Student: The target is YhbY, a ribosome assembly RNA-binding protein from Bacillota, and the binder is a nanobody of 123 residues.

Target sequence: MINSKQRAWLRSQANPLDSLFQIGKGEMSDQLVRSLDEILSTHELLKINVLKTAEQTPAELARQLAESADADVVQVIGRRIVLYRHSEKLAKAGKAIQLP

Starting nanobody: EVQLVESGGGVVQPGRSLRLSCAASGFTFSDAYMHWVRQAPGKGLEWIGNILILGTTFYNPSLKSLVTISRDDSTNTLYLQMNSLRAEDTAIYYCARAKVLDLEDPLPVLDSWGKGTLVTVSS

Where is the site?

Tutor: It spans the target's strand at F21 and Q22, the flanking loop residues L20 and G24 to G26, and a helical face from Q31 to T42. The nanobody's CDR3 loop follows the strand, while CDR2 meets the helix. Numbering is sequential along each chain, not an antibody scheme. All structures and outcomes here are computed, not measured. Each variant is built from and compared with the best design so far, called the reference.

Student: If you tried L103G in the binder, what outcome for binding would you anticipate?

Tutor: A large predicted decline. L103 in CDR3 rests against the target's Q31, and with glycine there the binder has no reliable placement. Glycine removes the side chain and loosens the backbone, and either could unsettle the loop.

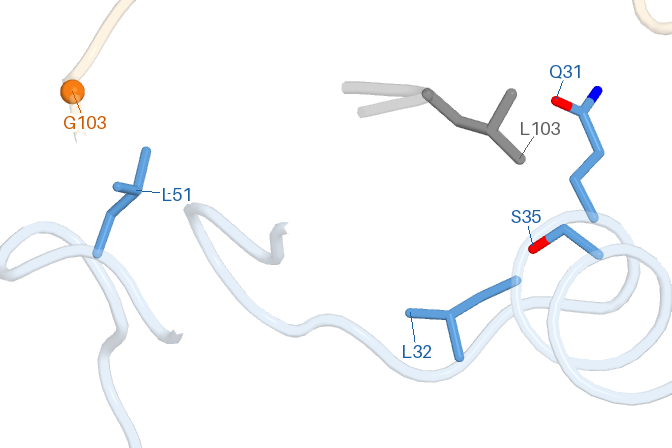
L103G overlaid on the reference pose, with the old side chain gray, the new residue orange and target residues Q31, L32, S35 and L51 blue. In every panel, a dashed line is a polar contact in that particular model; the discussion ignores those that don't recur across predictions.

Student: Does L101D do anything to binding at all?

Tutor: Yes, it is predicted to weaken it greatly. The binder's L101 makes backbone-to-backbone hydrogen bonds with the target's L20 and Q22, and its side chain lies against F21 and I39. The aspartate variant finds no convincing pose, probably because burying a charge on that hydrophobic patch is costly.

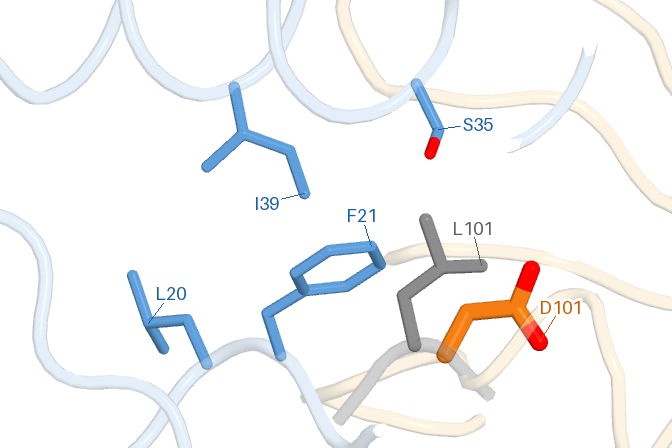
L101D overlaid on the reference pose, beside target residues L20, F21, S35 and I39.

Student: Suppose someone swapped in Y33R and L52N. Would that be an upgrade?

Tutor: No, a large predicted downgrade. Y33 in CDR1 hydrogen-bonds to the backbone of the target's L20, and L52 in CDR2 sits against the target's S35 and E38. With a charged and a polar residue in their places, the pose becomes uncertain. Either mutation could be responsible.

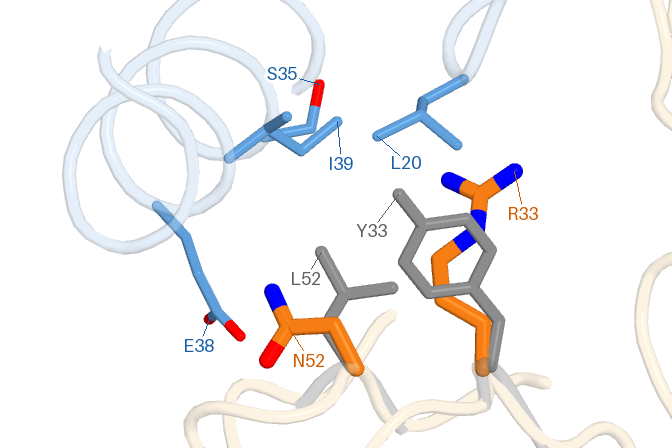
Y33R and L52N overlaid on the reference pose, with target residues L20, S35, E38 and I39.

Student: Does F58Y weaken binding?

Tutor: No, predicted binding looks unaffected, so the reference stays. F58 in CDR2 leans on the target's Q31, R34 and S35. Tyrosine adds hydrogen bonds to the backbone of Q31 and S35 but gives up the packing against R34, and these changes may roughly cancel.

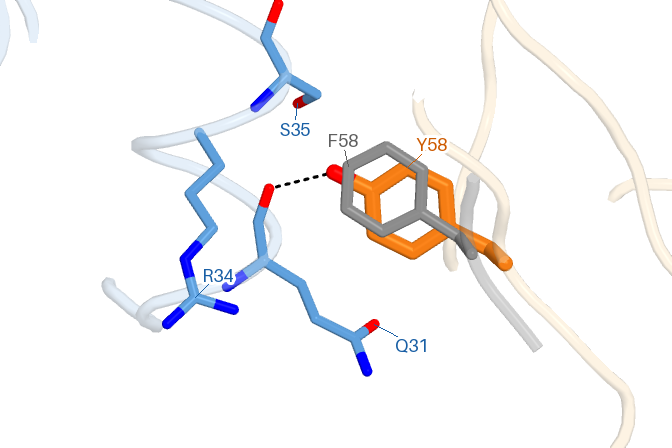
F58Y beside target residues Q31, R34 and S35.

Student: What would you anticipate from K99L?

Tutor: Essentially no change in predicted binding, and it isn't kept. K99 in CDR3 only grazes the target's L20, and leucine likewise just brushes S19 and L20. With so little contact, the charge appears to matter little.

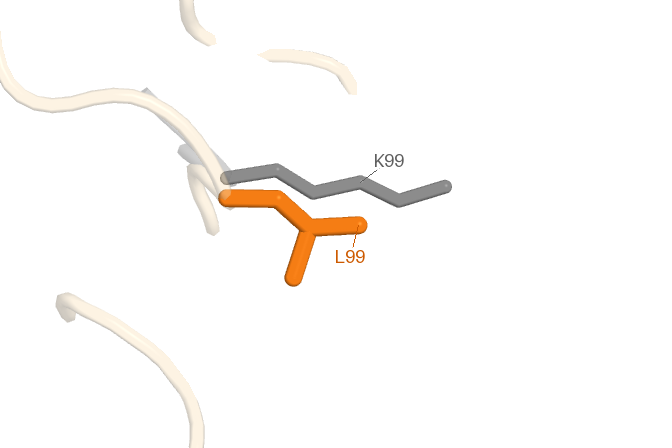
K99L, with no target residue near enough to be drawn.

Student: Does E104D do anything to binding?

Tutor: Not really, the prediction is neutral, and E104 stays. This CDR3 glutamate hydrogen-bonds to the backbone of the target's G24, K25 and G26. The shorter aspartate keeps the bonds to G24 and K25. A carboxylate suits a loop offering backbone NH groups, and either length seems adequate.

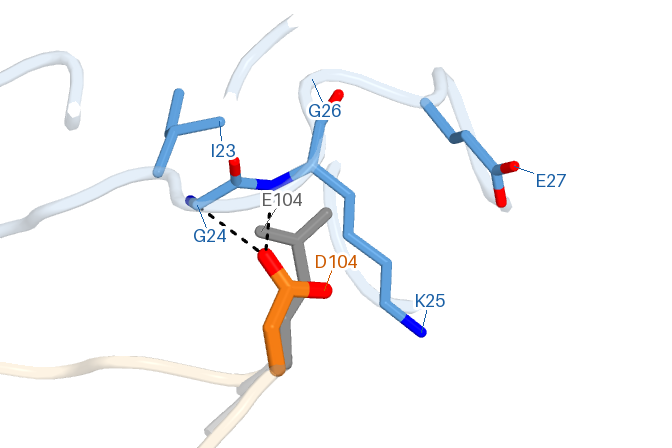
E104D beside the target's residues I23 to E27.

Student: Would swapping in I53Y and L101S be an upgrade?

Tutor: No, a steep downgrade in the predictions. In the reference, the binder's I53 bonds through its backbone to the target's E38, and L101 covers the target's F21 and I39. The variant can't be placed with confidence. Losing hydrophobic bulk at 101 would fit the L101D result, but the tyrosine may contribute too.

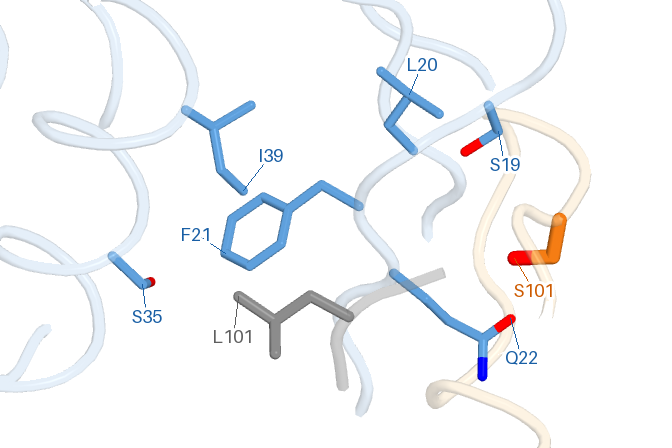
L101S overlaid on the reference pose, near target residues L20, F21, Q22 and I39.

Student: Do Y33T and V100G together weaken binding?

Tutor: Yes, predicted binding falls sharply. Y33 bonds to the target's L20, whereas threonine makes no lasting contact. V100 lies against the target's F21 and Q22, whereas glycine only skims Q22. The binder shifts, gaining some packing through I53 and D102 while L54, T56 and F58 lose contacts. Smaller side chains probably leave the strand poorly supported, though their effects can't be separated.

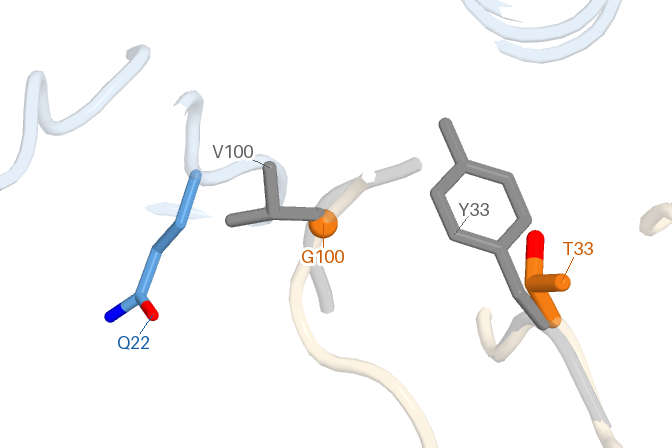
V100G and Y33T with target residue Q22, the old binder overlaid on the new pose.

Student: If you tried I53L, what would you expect?

Tutor: A predicted improvement, and this variant becomes the reference. Both residues make the same backbone hydrogen bond to the target's E38, and elsewhere the binder's L101 loses its packing against the target's I39. The contacts don't explain the gain.

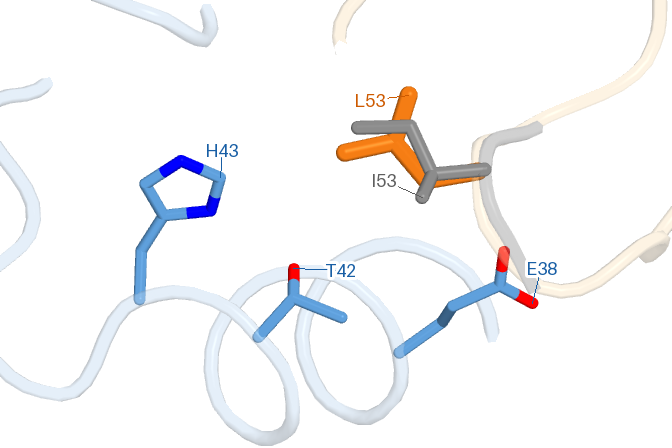
I53L beside target residues E38, T42 and H43.

Student: Do L54F and K99R do anything to binding?

Tutor: Yes, they are predicted to weaken it greatly. L54 in CDR2 nestles against the target's E38, T42 and K89. Phenylalanine keeps the backbone bond to E38 but packs against S41 in place of E38, and the binder's T56 loses its backbone bond to E38. Arginine at 99, like lysine, hardly reaches the target. The ring may fit the helix poorly, but it isn't tested alone.

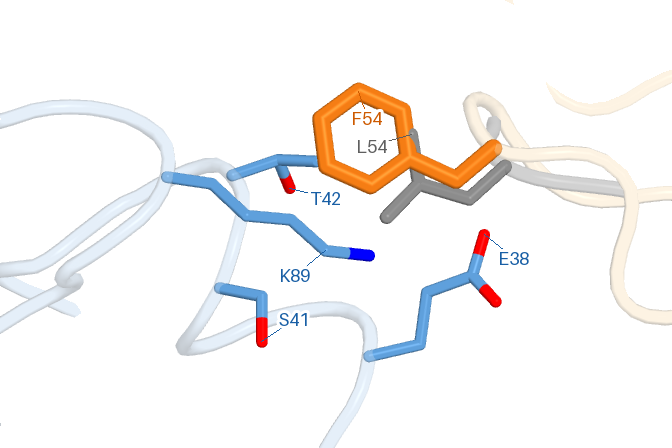
L54F among target residues E38, S41, T42 and K89.

Student: Suppose someone swapped in Y33T and L52F. Is that an upgrade?

Tutor: No, a major predicted downgrade. The reference has Y33 bonded to the target's L20 and L52 against the target's S35 and E38, while the variant has no dependable pose. Threonine may be too short, phenylalanine too bulky, or both.

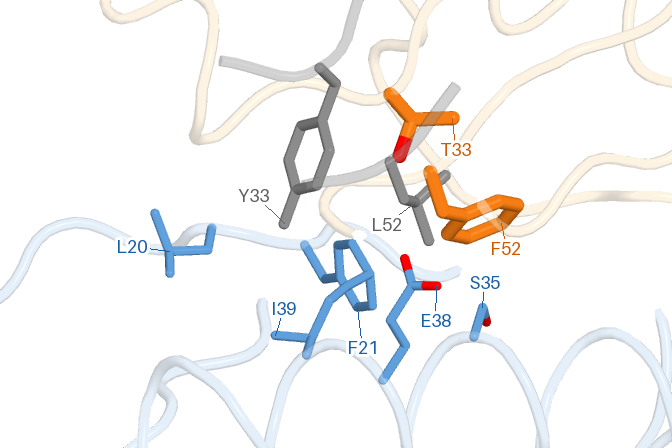
L52F and Y33T with target residues L20, F21, S35, E38 and I39.

Student: Do T56R and L103Q weaken binding?

Tutor: Yes, severely, according to the predictions. T56 hydrogen-bonds to the target's E38 through both backbone and side chain, and L103 touches the target's Q31. No trustworthy pose emerges after the swap. Arginine might seem a natural partner for glutamate, but it may not reproduce threonine's close geometry, and glutamine makes 103 polar. The blame can't be divided.

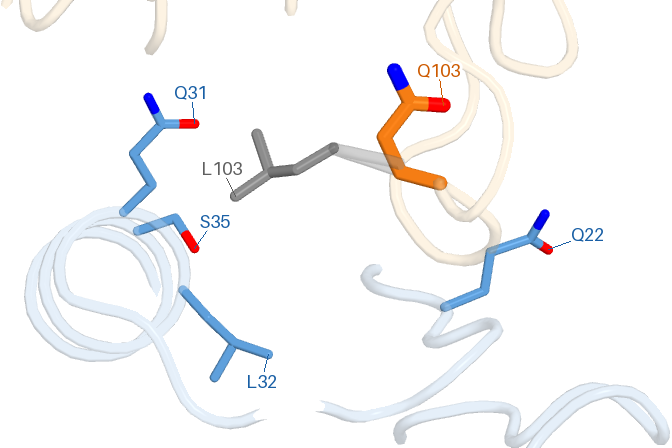
L103Q overlaid on the reference pose, with target residues Q22, Q31, L32 and S35.

Student: What outcome would you anticipate for V109T?

Tutor: An improvement in predicted binding, so it joins I53L in the reference. Valine and threonine at this CDR3 position both just brush the target's Q22. However, the binder's L103 gains packing against the target's F21, L32 and S35. The benefit may be indirect, through how the loop settles.

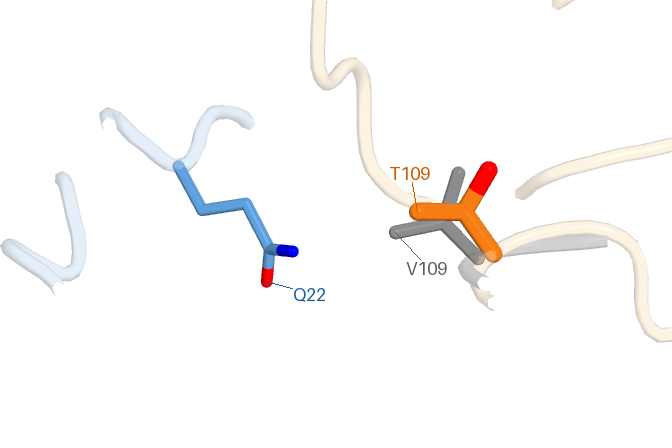
V109T near target residue Q22.

Student: Do D31N and F58Y do anything to binding at all?

Tutor: Yes, they strengthen it in the predictions, and both are carried forward. The binder's residue 31, in CDR1, has no stable target contact before or after. F58 rests on the target's Q31 and S35, while tyrosine keeps the Q31 packing and hydrogen-bonds to the Q31 backbone and to S35. The binder's T56 loses its backbone bond to the target's E38. The new bonds may help, but F58Y alone is neutral in the starting design, so neither mutation can claim the credit.

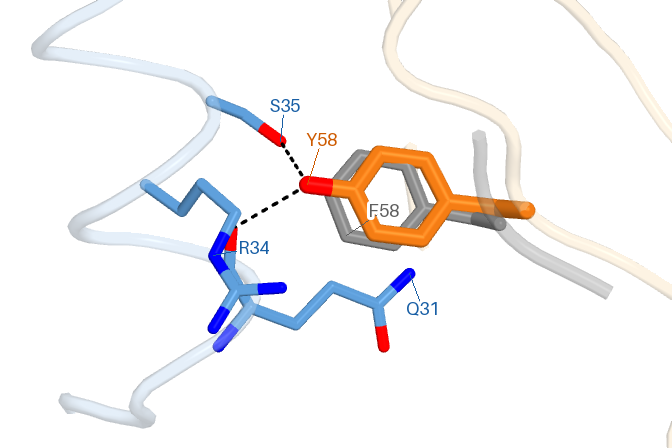
F58Y with target residues Q31, R34 and S35.

Student: Would L103P be an upgrade?

Tutor: No, a large predicted downgrade. L103 now sits among the target's F21, Q31 and L32, and the proline variant has no reliable placement. Proline has less reach and restricts the backbone. Together with L103G, this suggests that the spot needs a sizeable hydrophobic side chain.

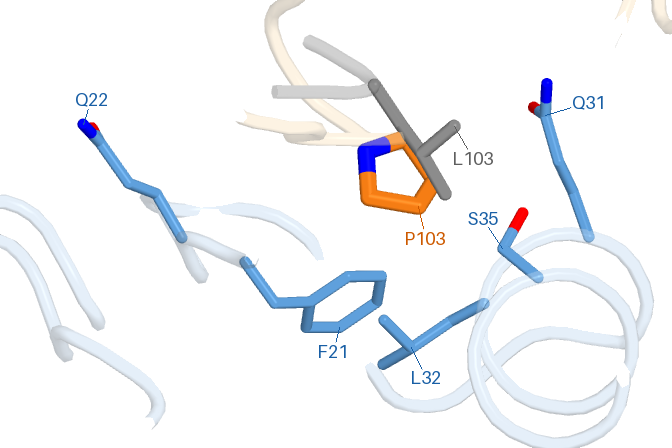
L103P with target residues F21, Q22, Q31, L32 and S35.

Student: Does Y33Q weaken binding?

Tutor: Yes, computed binding is far weaker. Glutamine hydrogen-bonds to the target's S35 instead of the L20 backbone. The binder's Y58 loses its bonds to the target's Q31 and S35, and G55 loses its bond to the target's E38. This variant isolates position 33, and suggests that tyrosine's long, rigid ring places a polar group where the replacements cannot.

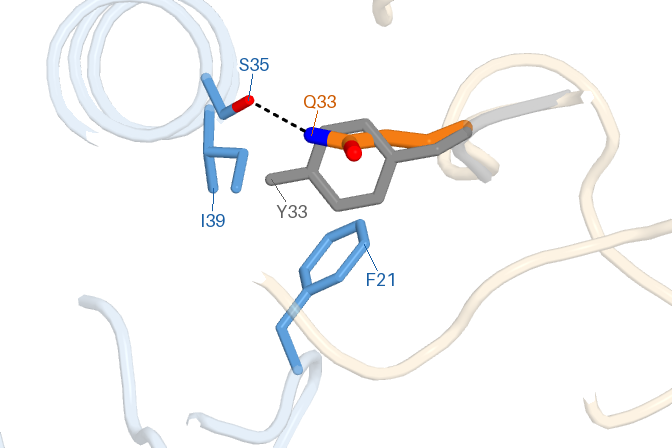
Y33Q with target residues F21, S35 and I39, the old binder overlaid on the new pose.

Student: If you tried L52N with L53T, what would you anticipate?

Tutor: A steep predicted decline. L52 lies against the target's S35 and E38, and the backbone of L53 bonds to that same glutamate. With both leucines replaced by smaller polar residues, the pose is uncertain. Their bulk may help hold CDR2 against the helix, though neither mutation is isolated.

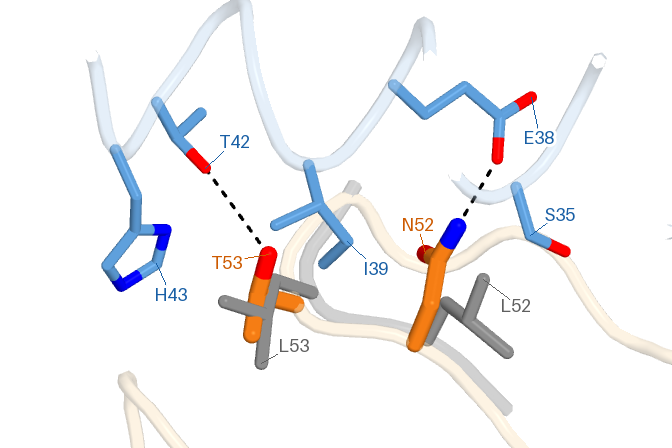
L53T and L52N with target residues S35, E38, I39, T42 and H43.

Student: Does L101F do anything to binding?

Tutor: Yes, it is predicted to weaken it, though less drastically than L101D. Phenylalanine keeps the backbone bonds to the target's L20 and Q22 and the F21 packing, and also reaches S35 and I39. But the binder's G55 and Y58 lose their bonds to the target's E38 and S35, respectively, and V100 comes off the target's L20. The larger ring may make room for itself at its neighbours' expense.

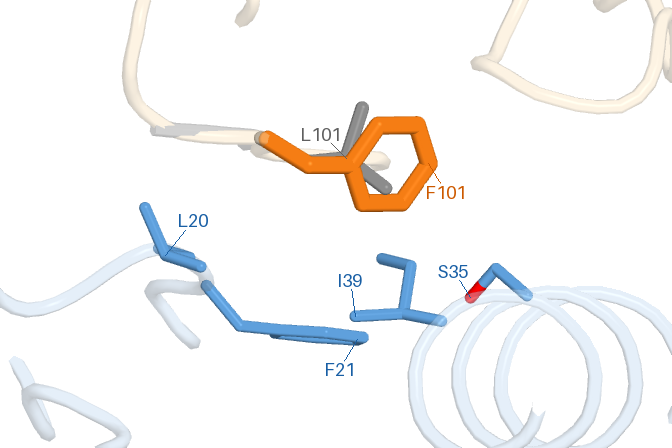
L101F among target residues L20, F21, S35 and I39.

Student: Which design comes out best overall?

Tutor: The one carrying D31N, I53L, F58Y and V109T. Its predicted binding is far better than the starting design's, and its interface is modelled with confidence.

Final sequence: EVQLVESGGGVVQPGRSLRLSCAASGFTFSNAYMHWVRQAPGKGLEWIGNILLLGTTYYNPSLKSLVTISRDDSTNTLYLQMNSLRAEDTAIYYCARAKVLDLEDPLPTLDSWGKGTLVTVSS

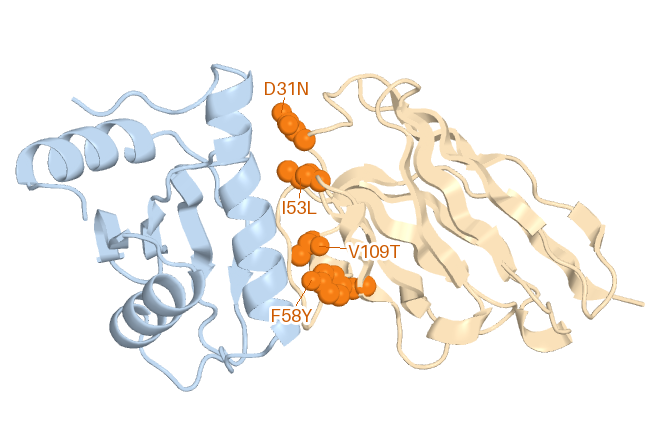
The whole final complex, with the target pale blue, the binder pale orange and the side chains that differ from the start as orange spheres.

Student: So what does this target want from a binder?

Tutor: Along the strand, the predictions favor a CDR3 whose backbone pairs with the target's L20 and Q22 through L101, while the aliphatic V100, L101 and L103 gather around the target's F21. The binder's D102 bonds to the target's Q22, and either acidic residue at 104 suits the backbone around the target's K25. Tyrosine is favored at binder position 33, where it reaches the target's L20 backbone.

Along the helix, they favor a CDR2 that offers the target's E38 backbone hydrogen bonds from L53, L54 and G55, plus the hydroxyl of T56. Leucines at 52 and 54 supply packing, and an aromatic residue at 58 meets the target's Q31 and S35. Conservative mutations with little direct side-chain contact, such as I53L and V109T, can also help.

The predictions disfavor charge or an aromatic ring at 101, glycine or proline at 103, and replacing Y33. On the less certain evidence of paired mutations, they also discourage stripping the side chain from V100, making 52 polar, or enlarging 52, 54 or 56.